A nanobody against an Hpt domain from Rhodobacterales

The surface this nanobody covered was a helical face of an Hpt domain protein from Rhodobacterales. It combined a hydrophobic patch of isoleucine, valine and phenylalanine side chains with a border rich in acidic residues.

Target sequence: MIDWARVRELQDEIGADDFGEIVEVFMEEVEAAIGALPDADKGSELEELMHLIKGCAWNLGFRELGKLCAAGEAAAEAGNGGSVDIDAVMQAFEAAQKVFTEGLQEQRVA

Starting nanobody: QVQLVETGGGLVQAGGSLRLSCAASGNISGILLTGWFRQAPGKQRELVAAIAELGHTKYADSVKGRFTISRDNTKGSVYLQMNSLKPEDTAVYYCAAFALDENGDVSLYWGRGTQVTVSS

Structure prediction before any mutation:
């Protein structure tokens, strides 16, 4: 689920063209952080990556990804980083990215 | 709350250089991306450059090769090095931060701006 109210708020504040540029930077950040997950230790490195992905996700309105990463951050902090489902995080990002991209394009068809 | 203060603006001749600084204070631990925007008289505000936590950057086409954004992780300051300045770079330059607080609230914070004037 995408928080489209958050997305529109950000678009209105910075302008549609510049919003696209900012989205690209956040997407690059998330992709890099997700790519680092397999090699991260299950303690502080995982915690930091989950925190970063969570922040980017909530800024972009990616609610499910944000919730998964908040839970992953808490699990890593508590010493339970081995319980974090990395594949679920990757799938949530891919799903959110697809819905987000399609939703932005639909706004231009009208 | 995050507060942003820009410094380093001023008057410079075409071809010259300036270095802008953005100092952040308050609850800065949640800042994920800092950007520089500018607004010239009679124009819409536009993104100039952005830098994110892992170092990914973006530049407006009009400033590529002339401007460099960087971050001092020790001080948490973000800089915009502006070289080969042109009269069309004349604008108020604003620092902006995309941040997440401890409550999960997301915000976009703006500085007050610093004037850059490039004379021909």
């Amino acid at each position: 689920m995408i928080d489209w109210a958050r997305v529109r708020e950000l678009q209105d504040e910075i302008g549609a063209d510049d919003f696209g540029e900012i989205v690209e930077v956040f997407m690059e950040e998330v992709e890099a952080a997700i790519g680092a997950l397999p090699d991260a230790d299950k303690g502080s490195e995982l915690e930091e990556l989950m925190h970063l992905i969570k922040g980017c996700a909530w800024n972009l309105g990616f609610r499910e990804l944000g919730k998964l990463c908040a839970a992953g951050e808490a699990a890593a902090e508590a010493g339970n980083g081995g319980s974090v489902d990395i594949d679920a995080v990757m799938q949530a990002f891919e799903a959110a990215q697809k819905v987000f991209t399609e939703g932005l394009q639909e706004q231009r068809v009208a | 709350q995050v507060q942003l203060v820009e410094t380093g603006g001023g008057l410079v001749q075409a071809g010259g250089s300036l270095r802008l600084s953005c100092a952040a204070s308050g609850n800065i631990s949640g800042i994920l991306l800092t950007g520089w925007f500018r607004q010239a008289p009679g124009k819409q505000r536009e993104l100039v450059a952005a830098i994110a936590e892992l170092g990914h950057t973006k530049y407006a086409d009009s400033v590529k090769g002339r401007f460099t954004i960087s971050r001092d992780n020790t001080k948490g300051s973000v800089y915009l090095q502006m070289n080969s300045l042109k009269p069309e770079d004349t604008a108020v330059y604003y620092c902006a931060a995309f941040a997440l607080d401890e409550n999960g609230d997301v915000s976009l914070y703006w500085g007050r701006g610093t004037q850059v004037t490039v004379s021909s």

Residues are numbered sequentially along each chain, with no antibody numbering scheme. All structures and binding effects here are computed predictions, plausible but never measured. A script chose the substitutions and made each trial on the best design so far, called the parent sequence.

The first trial paired Ala50Gly and Ala52Leu in the binder's CDR2. Ala50 had grazed target Ile22, and Ala52 had rested against target Glu29. With both in place, predicted binding fell sharply. The model could not place the nanobody with confidence. Leucine may have crowded Glu29, or glycine may have loosened the strand, but the two effects could not be separated.

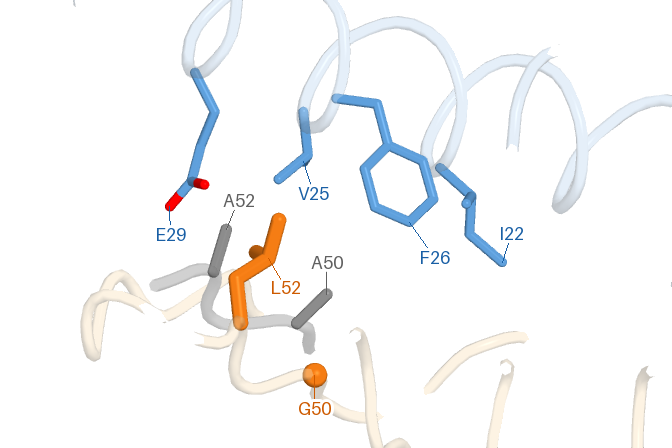
Ala50Gly and Ala52Leu near target Ile22, Val25, Phe26 and Glu29, with old side chains gray, new ones orange and target residues blue. Dashes in these pictures mark polar contacts in a single prediction; only those that persist from model to model count as bonds in the text.

Phe98Leu changed a CDR3 residue that lay against target Ile22 and Phe26. After this substitution, the binder showed a loss in predicted affinity relative to the parent sequence. Leucine touched target Leu10 and Phe26 but gave up Ile22, and the binder's framework Trp110 lost target Ile14. The smaller side chain probably filled this hydrophobic area less completely.

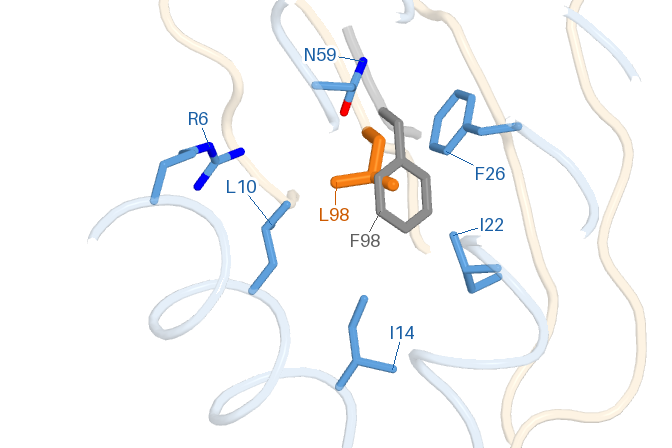
Phe98Leu among target Leu10, Ile14, Ile22 and Phe26.

Phe98Ile replaced the same ring with a branched side chain. The computed outcome was negative for binding. Isoleucine held only target Phe26, and binder Trp110 again lost target Ile14, suggesting that hydrophobicity alone could not replace the ring's breadth.

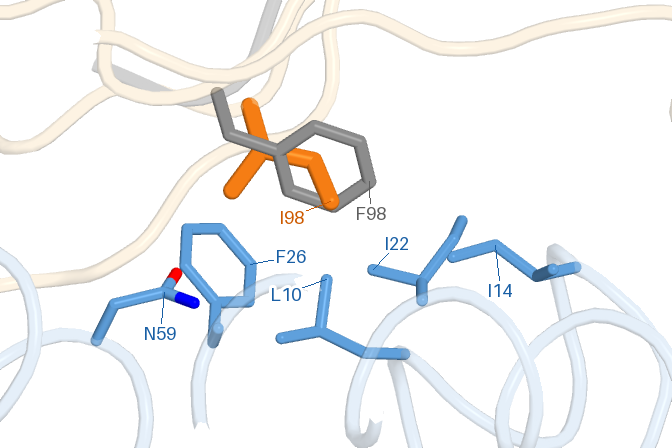
Phe98Ile among target Leu10, Ile14, Ile22 and Phe26.

Leu54Ile altered a CDR2 residue that nestled against target Glu29 and Leu52 and hydrogen-bonded to Glu29 through its backbone. In the predictions, the variant badly underperformed the parent sequence. The same contacts persisted, so they did not explain the drop. Branching close to the backbone may have strained the loop.

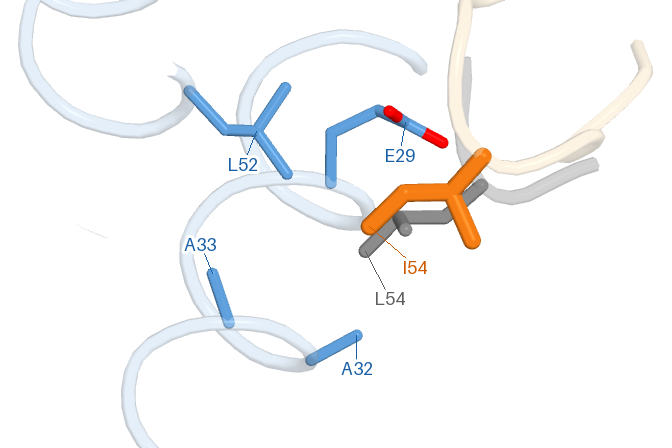
Leu54Ile beside target Glu29, Ala32, Ala33 and Leu52.

Lys58Ser removed a CDR2 charge that formed salt bridges with target Glu21 and Glu24, on a side chain that also lay along Val25. The computed verdict was that it made little difference. Serine offered a hydrogen bond to Glu21 instead. Salt bridges exposed to water often add little, which may have applied here.

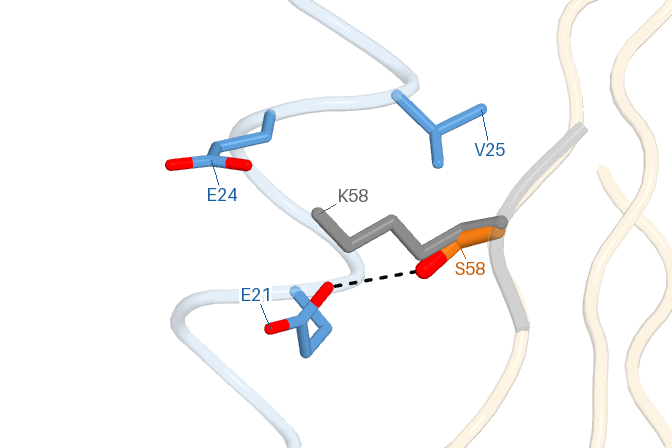
Lys58Ser near target Glu21, Glu24 and Val25.

Leu32Gly stripped a CDR1 side chain that sat on target Gly55. Predicted engagement of the target was essentially unchanged. Glycine only brushed target Phe26, suggesting that the leucine had contributed little.

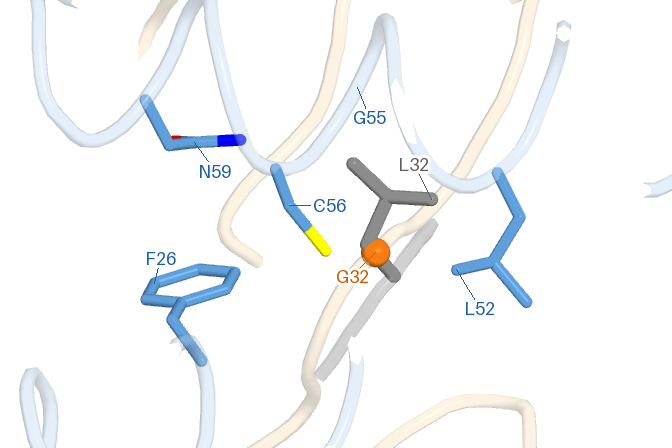
Leu32Gly near target Phe26, Leu52, Gly55 and Cys56.

Ala99Val enlarged a CDR3 residue that had been in faint contact with target Asn59. With valine in place, predicted binding stayed level. Valine made no lasting contact. The binder's Phe98 and Leu100 picked up target Asn59 and His51, respectively, while its Leu100 and Val106 let go of target Trp58, so gains and losses may have cancelled.

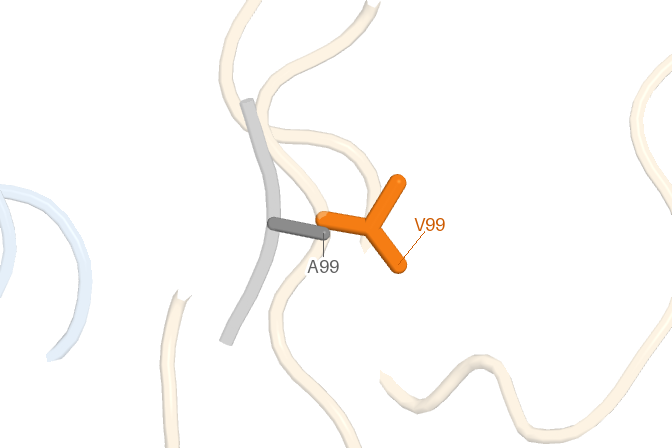
Ala99Val, with no target residue close enough to draw.

The next trial combined Leu33Phe with Lys58Arg. The binder's CDR1 Leu33 sat on target Ile22, Val25 and Phe26, while its Lys58 paired with target Glu21 and Glu24. After these substitutions, predicted affinity was lower than that of the parent sequence. Phenylalanine kept the same partners and arginine added a salt bridge to target Glu28, but binder Trp110 lost target Ile14. An oversized ring could have shifted the fit, though neither change was isolated here.

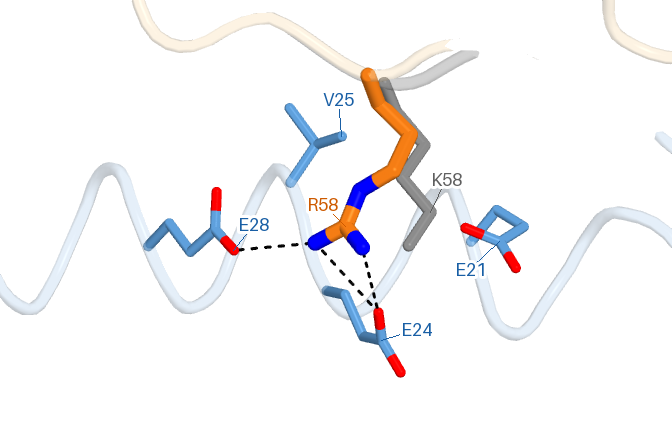
Lys58Arg near target Glu21, Glu24, Val25 and Glu28.

His56Gly and Lys58Ala trimmed CDR2 together. His56 had leaned on target Glu28 and Glu29 and hydrogen-bonded to the latter, while Lys58 supplied its salt bridges. The computed outcome was flat for binding. Both replacements only skimmed the target, and binder Leu54 gained target Ala32. These polar side chains appeared dispensable.

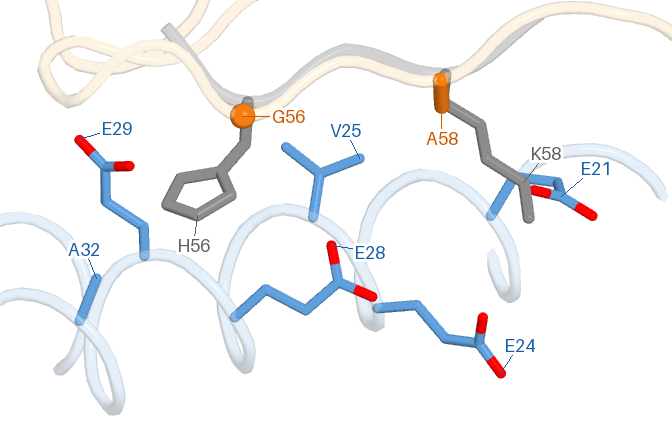
His56Gly and Lys58Ala along target Glu21, Glu24, Val25, Glu28 and Glu29.

Leu33Tyr returned to the binder residue resting on target Ile22, Val25 and Phe26. This variant was predicted to fall far short of the parent sequence. No reliable docking arrangement emerged. A large ring with a polar hydroxyl was probably hard to accommodate against that hydrophobic patch.

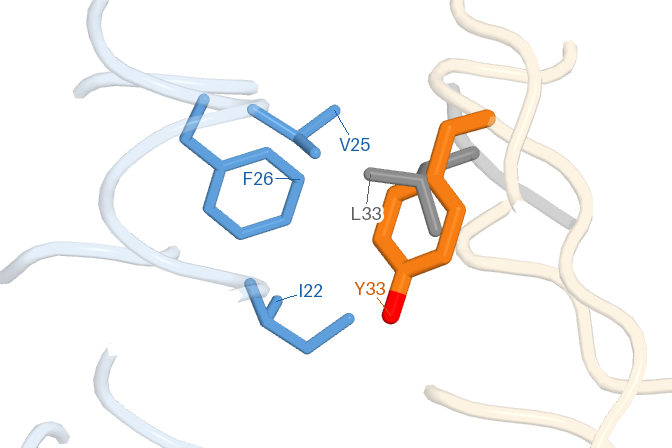
Leu33Tyr at target Ile22, Val25 and Phe26.

Leu33Ile with Phe98Leu changed two binder residues that shared target Ile22 and Phe26. The pair was judged strongly detrimental to predicted binding. Ile33 retained leucine's partners, but Leu98 held only Phe26, and binder Trp110 lost target Ile14. The drop exceeded that of Phe98Leu alone, suggesting that isoleucine's shape carried a further cost.

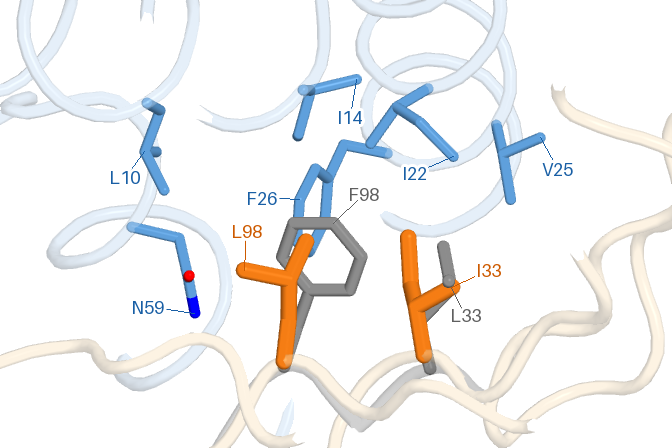
Leu33Ile and Phe98Leu near target Ile14, Ile22, Val25 and Phe26.

Leu32Trp and Leu108Phe put rings at a CDR1 position touching target Gly55 and a CDR3 position touching target Glu13. Predicted engagement of the target waned. Tryptophan added target His51 and Leu52, and phenylalanine added target Leu10, yet binder Trp110 lost target Ile14. Either ring might have nudged the nanobody out of its earlier fit.

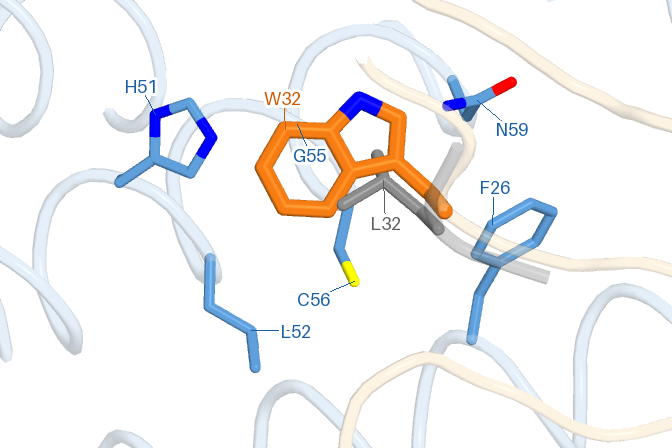
Leu32Trp near target His51, Leu52, Gly55 and Cys56.

Ser107Tyr replaced a CDR3 serine that just reached target Arg6. With tyrosine in place, predicted binding rose, and the variant became the parent sequence. Tyrosine had no consistent target partner, so contacts did not account for the gain. It may have steadied the loop.

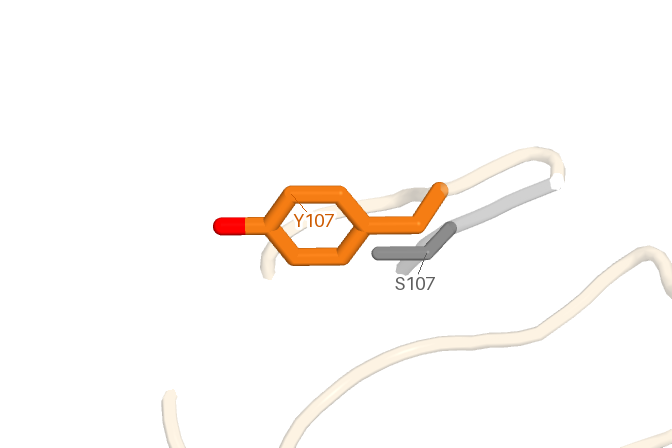
Ser107Tyr, with no target residue close enough to draw.

Ala52Gly and Val106Ala shrank the binder's CDR2 residue against target Glu29 and its CDR3 residue against target Arg6, Trp58 and Asn59. After these substitutions, the binder showed a large gain in predicted affinity, and both joined Tyr107 in the parent sequence. Gly52 scarcely met the target, but the backbones of binder Gly55 and His56 now hydrogen-bonded to Glu29. Ala106 kept Trp58 and Asn59, and binder Leu32 reached target Leu52. Less bulk may have let the loops settle closer, although neither substitution could be credited alone.

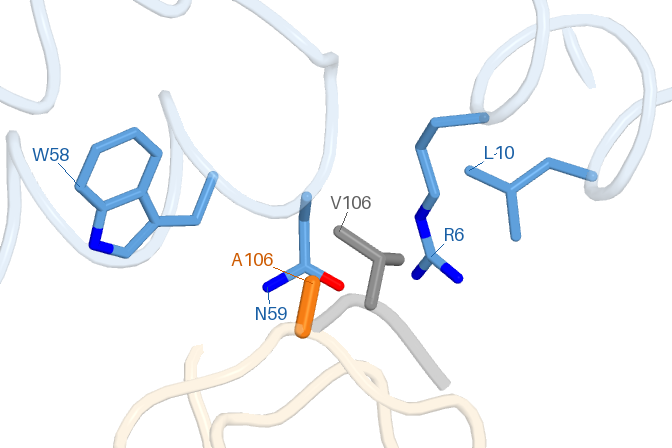
Val106Ala near target Arg6, Leu10, Trp58 and Asn59.

Phe98Leu was then tried in this parent sequence, where the ring spanned target Ile14, Ile22 and Phe26. The computed outcome was strongly negative for binding. Leucine kept only Phe26. The binder also lost its Ala99 backbone hydrogen bond to target Asn59, along with packing on target Leu10 and Ile14, despite a new backbone bond to target Arg6. The ring seemed to support its neighbours as well as fill space.

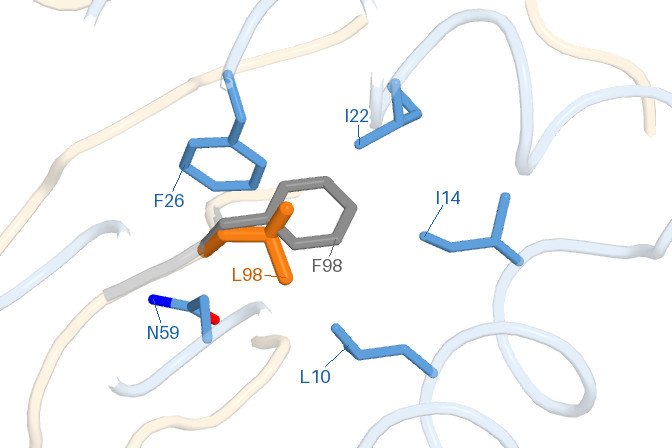
Phe98Leu among target Leu10, Ile14, Ile22, Phe26 and Asn59.

Leu100Gly removed a CDR3 side chain lying over target Gly55 and Trp58. The variant roughly matched the parent sequence in the predictions and was not carried forward. Glycine grazed target Trp58 and Asn59, while binder Glu102 formed a salt bridge with target Lys54 but came close to the like-charged target Glu73. A more flexible loop may have traded one modest interaction for another.

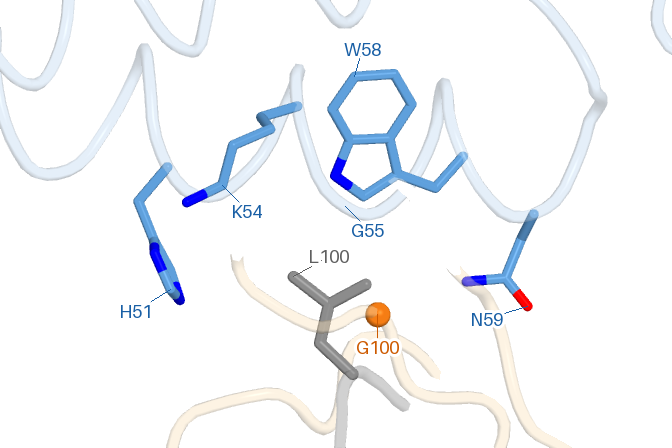
Leu100Gly near target Lys54, Gly55, Trp58 and Asn59.

Leu108Tyr enlarged a CDR3 residue that now met target Leu10 and Glu13. The computed verdict was detrimental. Tyrosine kept both partners, but the binder's Phe98, Ala99 and Ala106 lost their holds on target Ile22, Asn59 and Trp58, respectively. The ring probably displaced the loop, in keeping with the earlier trial containing Leu108Phe.

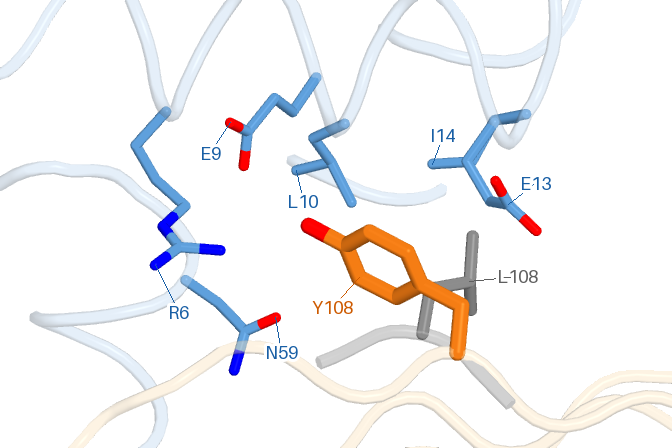
Leu108Tyr near target Leu10, Glu13 and Ile14.

Leu33Phe was tried alone, replacing the binder leucine on target Ile22, Val25 and Phe26. Predicted engagement weakened greatly. Phenylalanine kept those partners and some CDR3 contacts were gained, but the binder's framework Leu47 lost packing on target Glu21 and Ile22, and its Leu54 lost target Ala33. The ring may have acted as a wedge, tilting the nanobody.

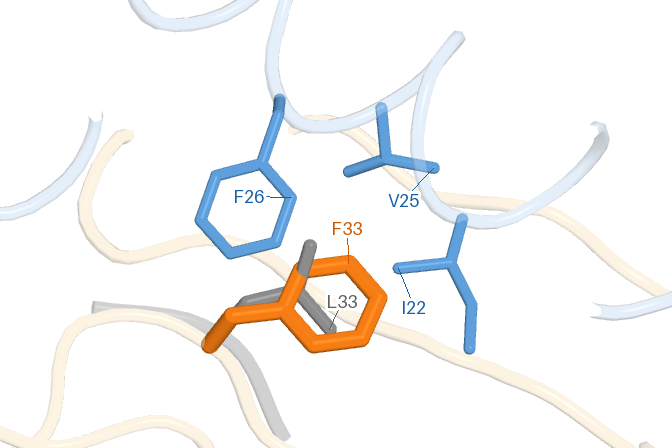
Leu33Phe at target Ile22, Val25 and Phe26.

The best design overall carried Ala52Gly, Val106Ala and Ser107Tyr. It was predicted to bind far better than the starting nanobody, with a confidently modelled interface.

Final nanobody: QVQLVETGGGLVQAGGSLRLSCAASGNISGILLTGWFRQAPGKQRELVAAIGELGHTKYADSVKGRFTISRDNTKGSVYLQMNSLKPEDTAVYYCAAFALDENGDAYLYWGRGTQVTVSS

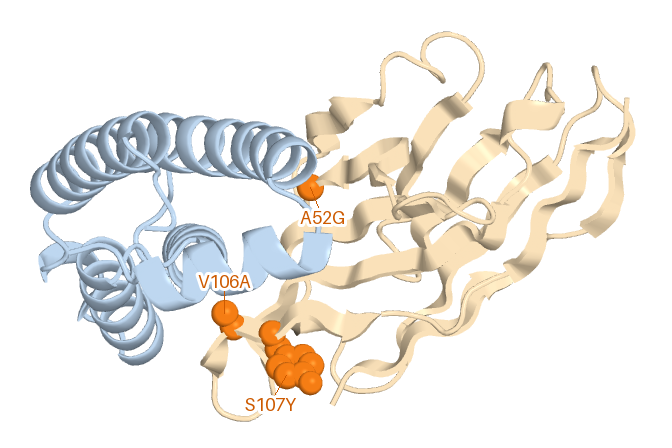
The final complex, with the target pale blue, the binder pale orange and side chains that differ from the start as orange spheres.

The predictions favored a close fit to the target's hydrophobic Ile14, Ile22, Val25 and Phe26, supplied by leucine at binder position 33 and phenylalanine at 98. The binder's framework Phe37, Arg45, Leu47 and Trp110 extended the interface over target Glu13 to Ile22, though they were never varied. Around target Glu29, the models favored leucine at binder position 54 and hydrogen bonds from the CDR2 backbone. They also preferred small residues at binder positions 52 and 106, tested as a pair, along with tyrosine at 107 and leucine at 108.

The binder's side chains at 32, 56, 58 and 100 could be trimmed at little predicted cost, even where salt bridges were lost. What the predictions advised against was a ring at 33 or 108, isoleucine at 33 or 54, and an aliphatic replacement for Phe98.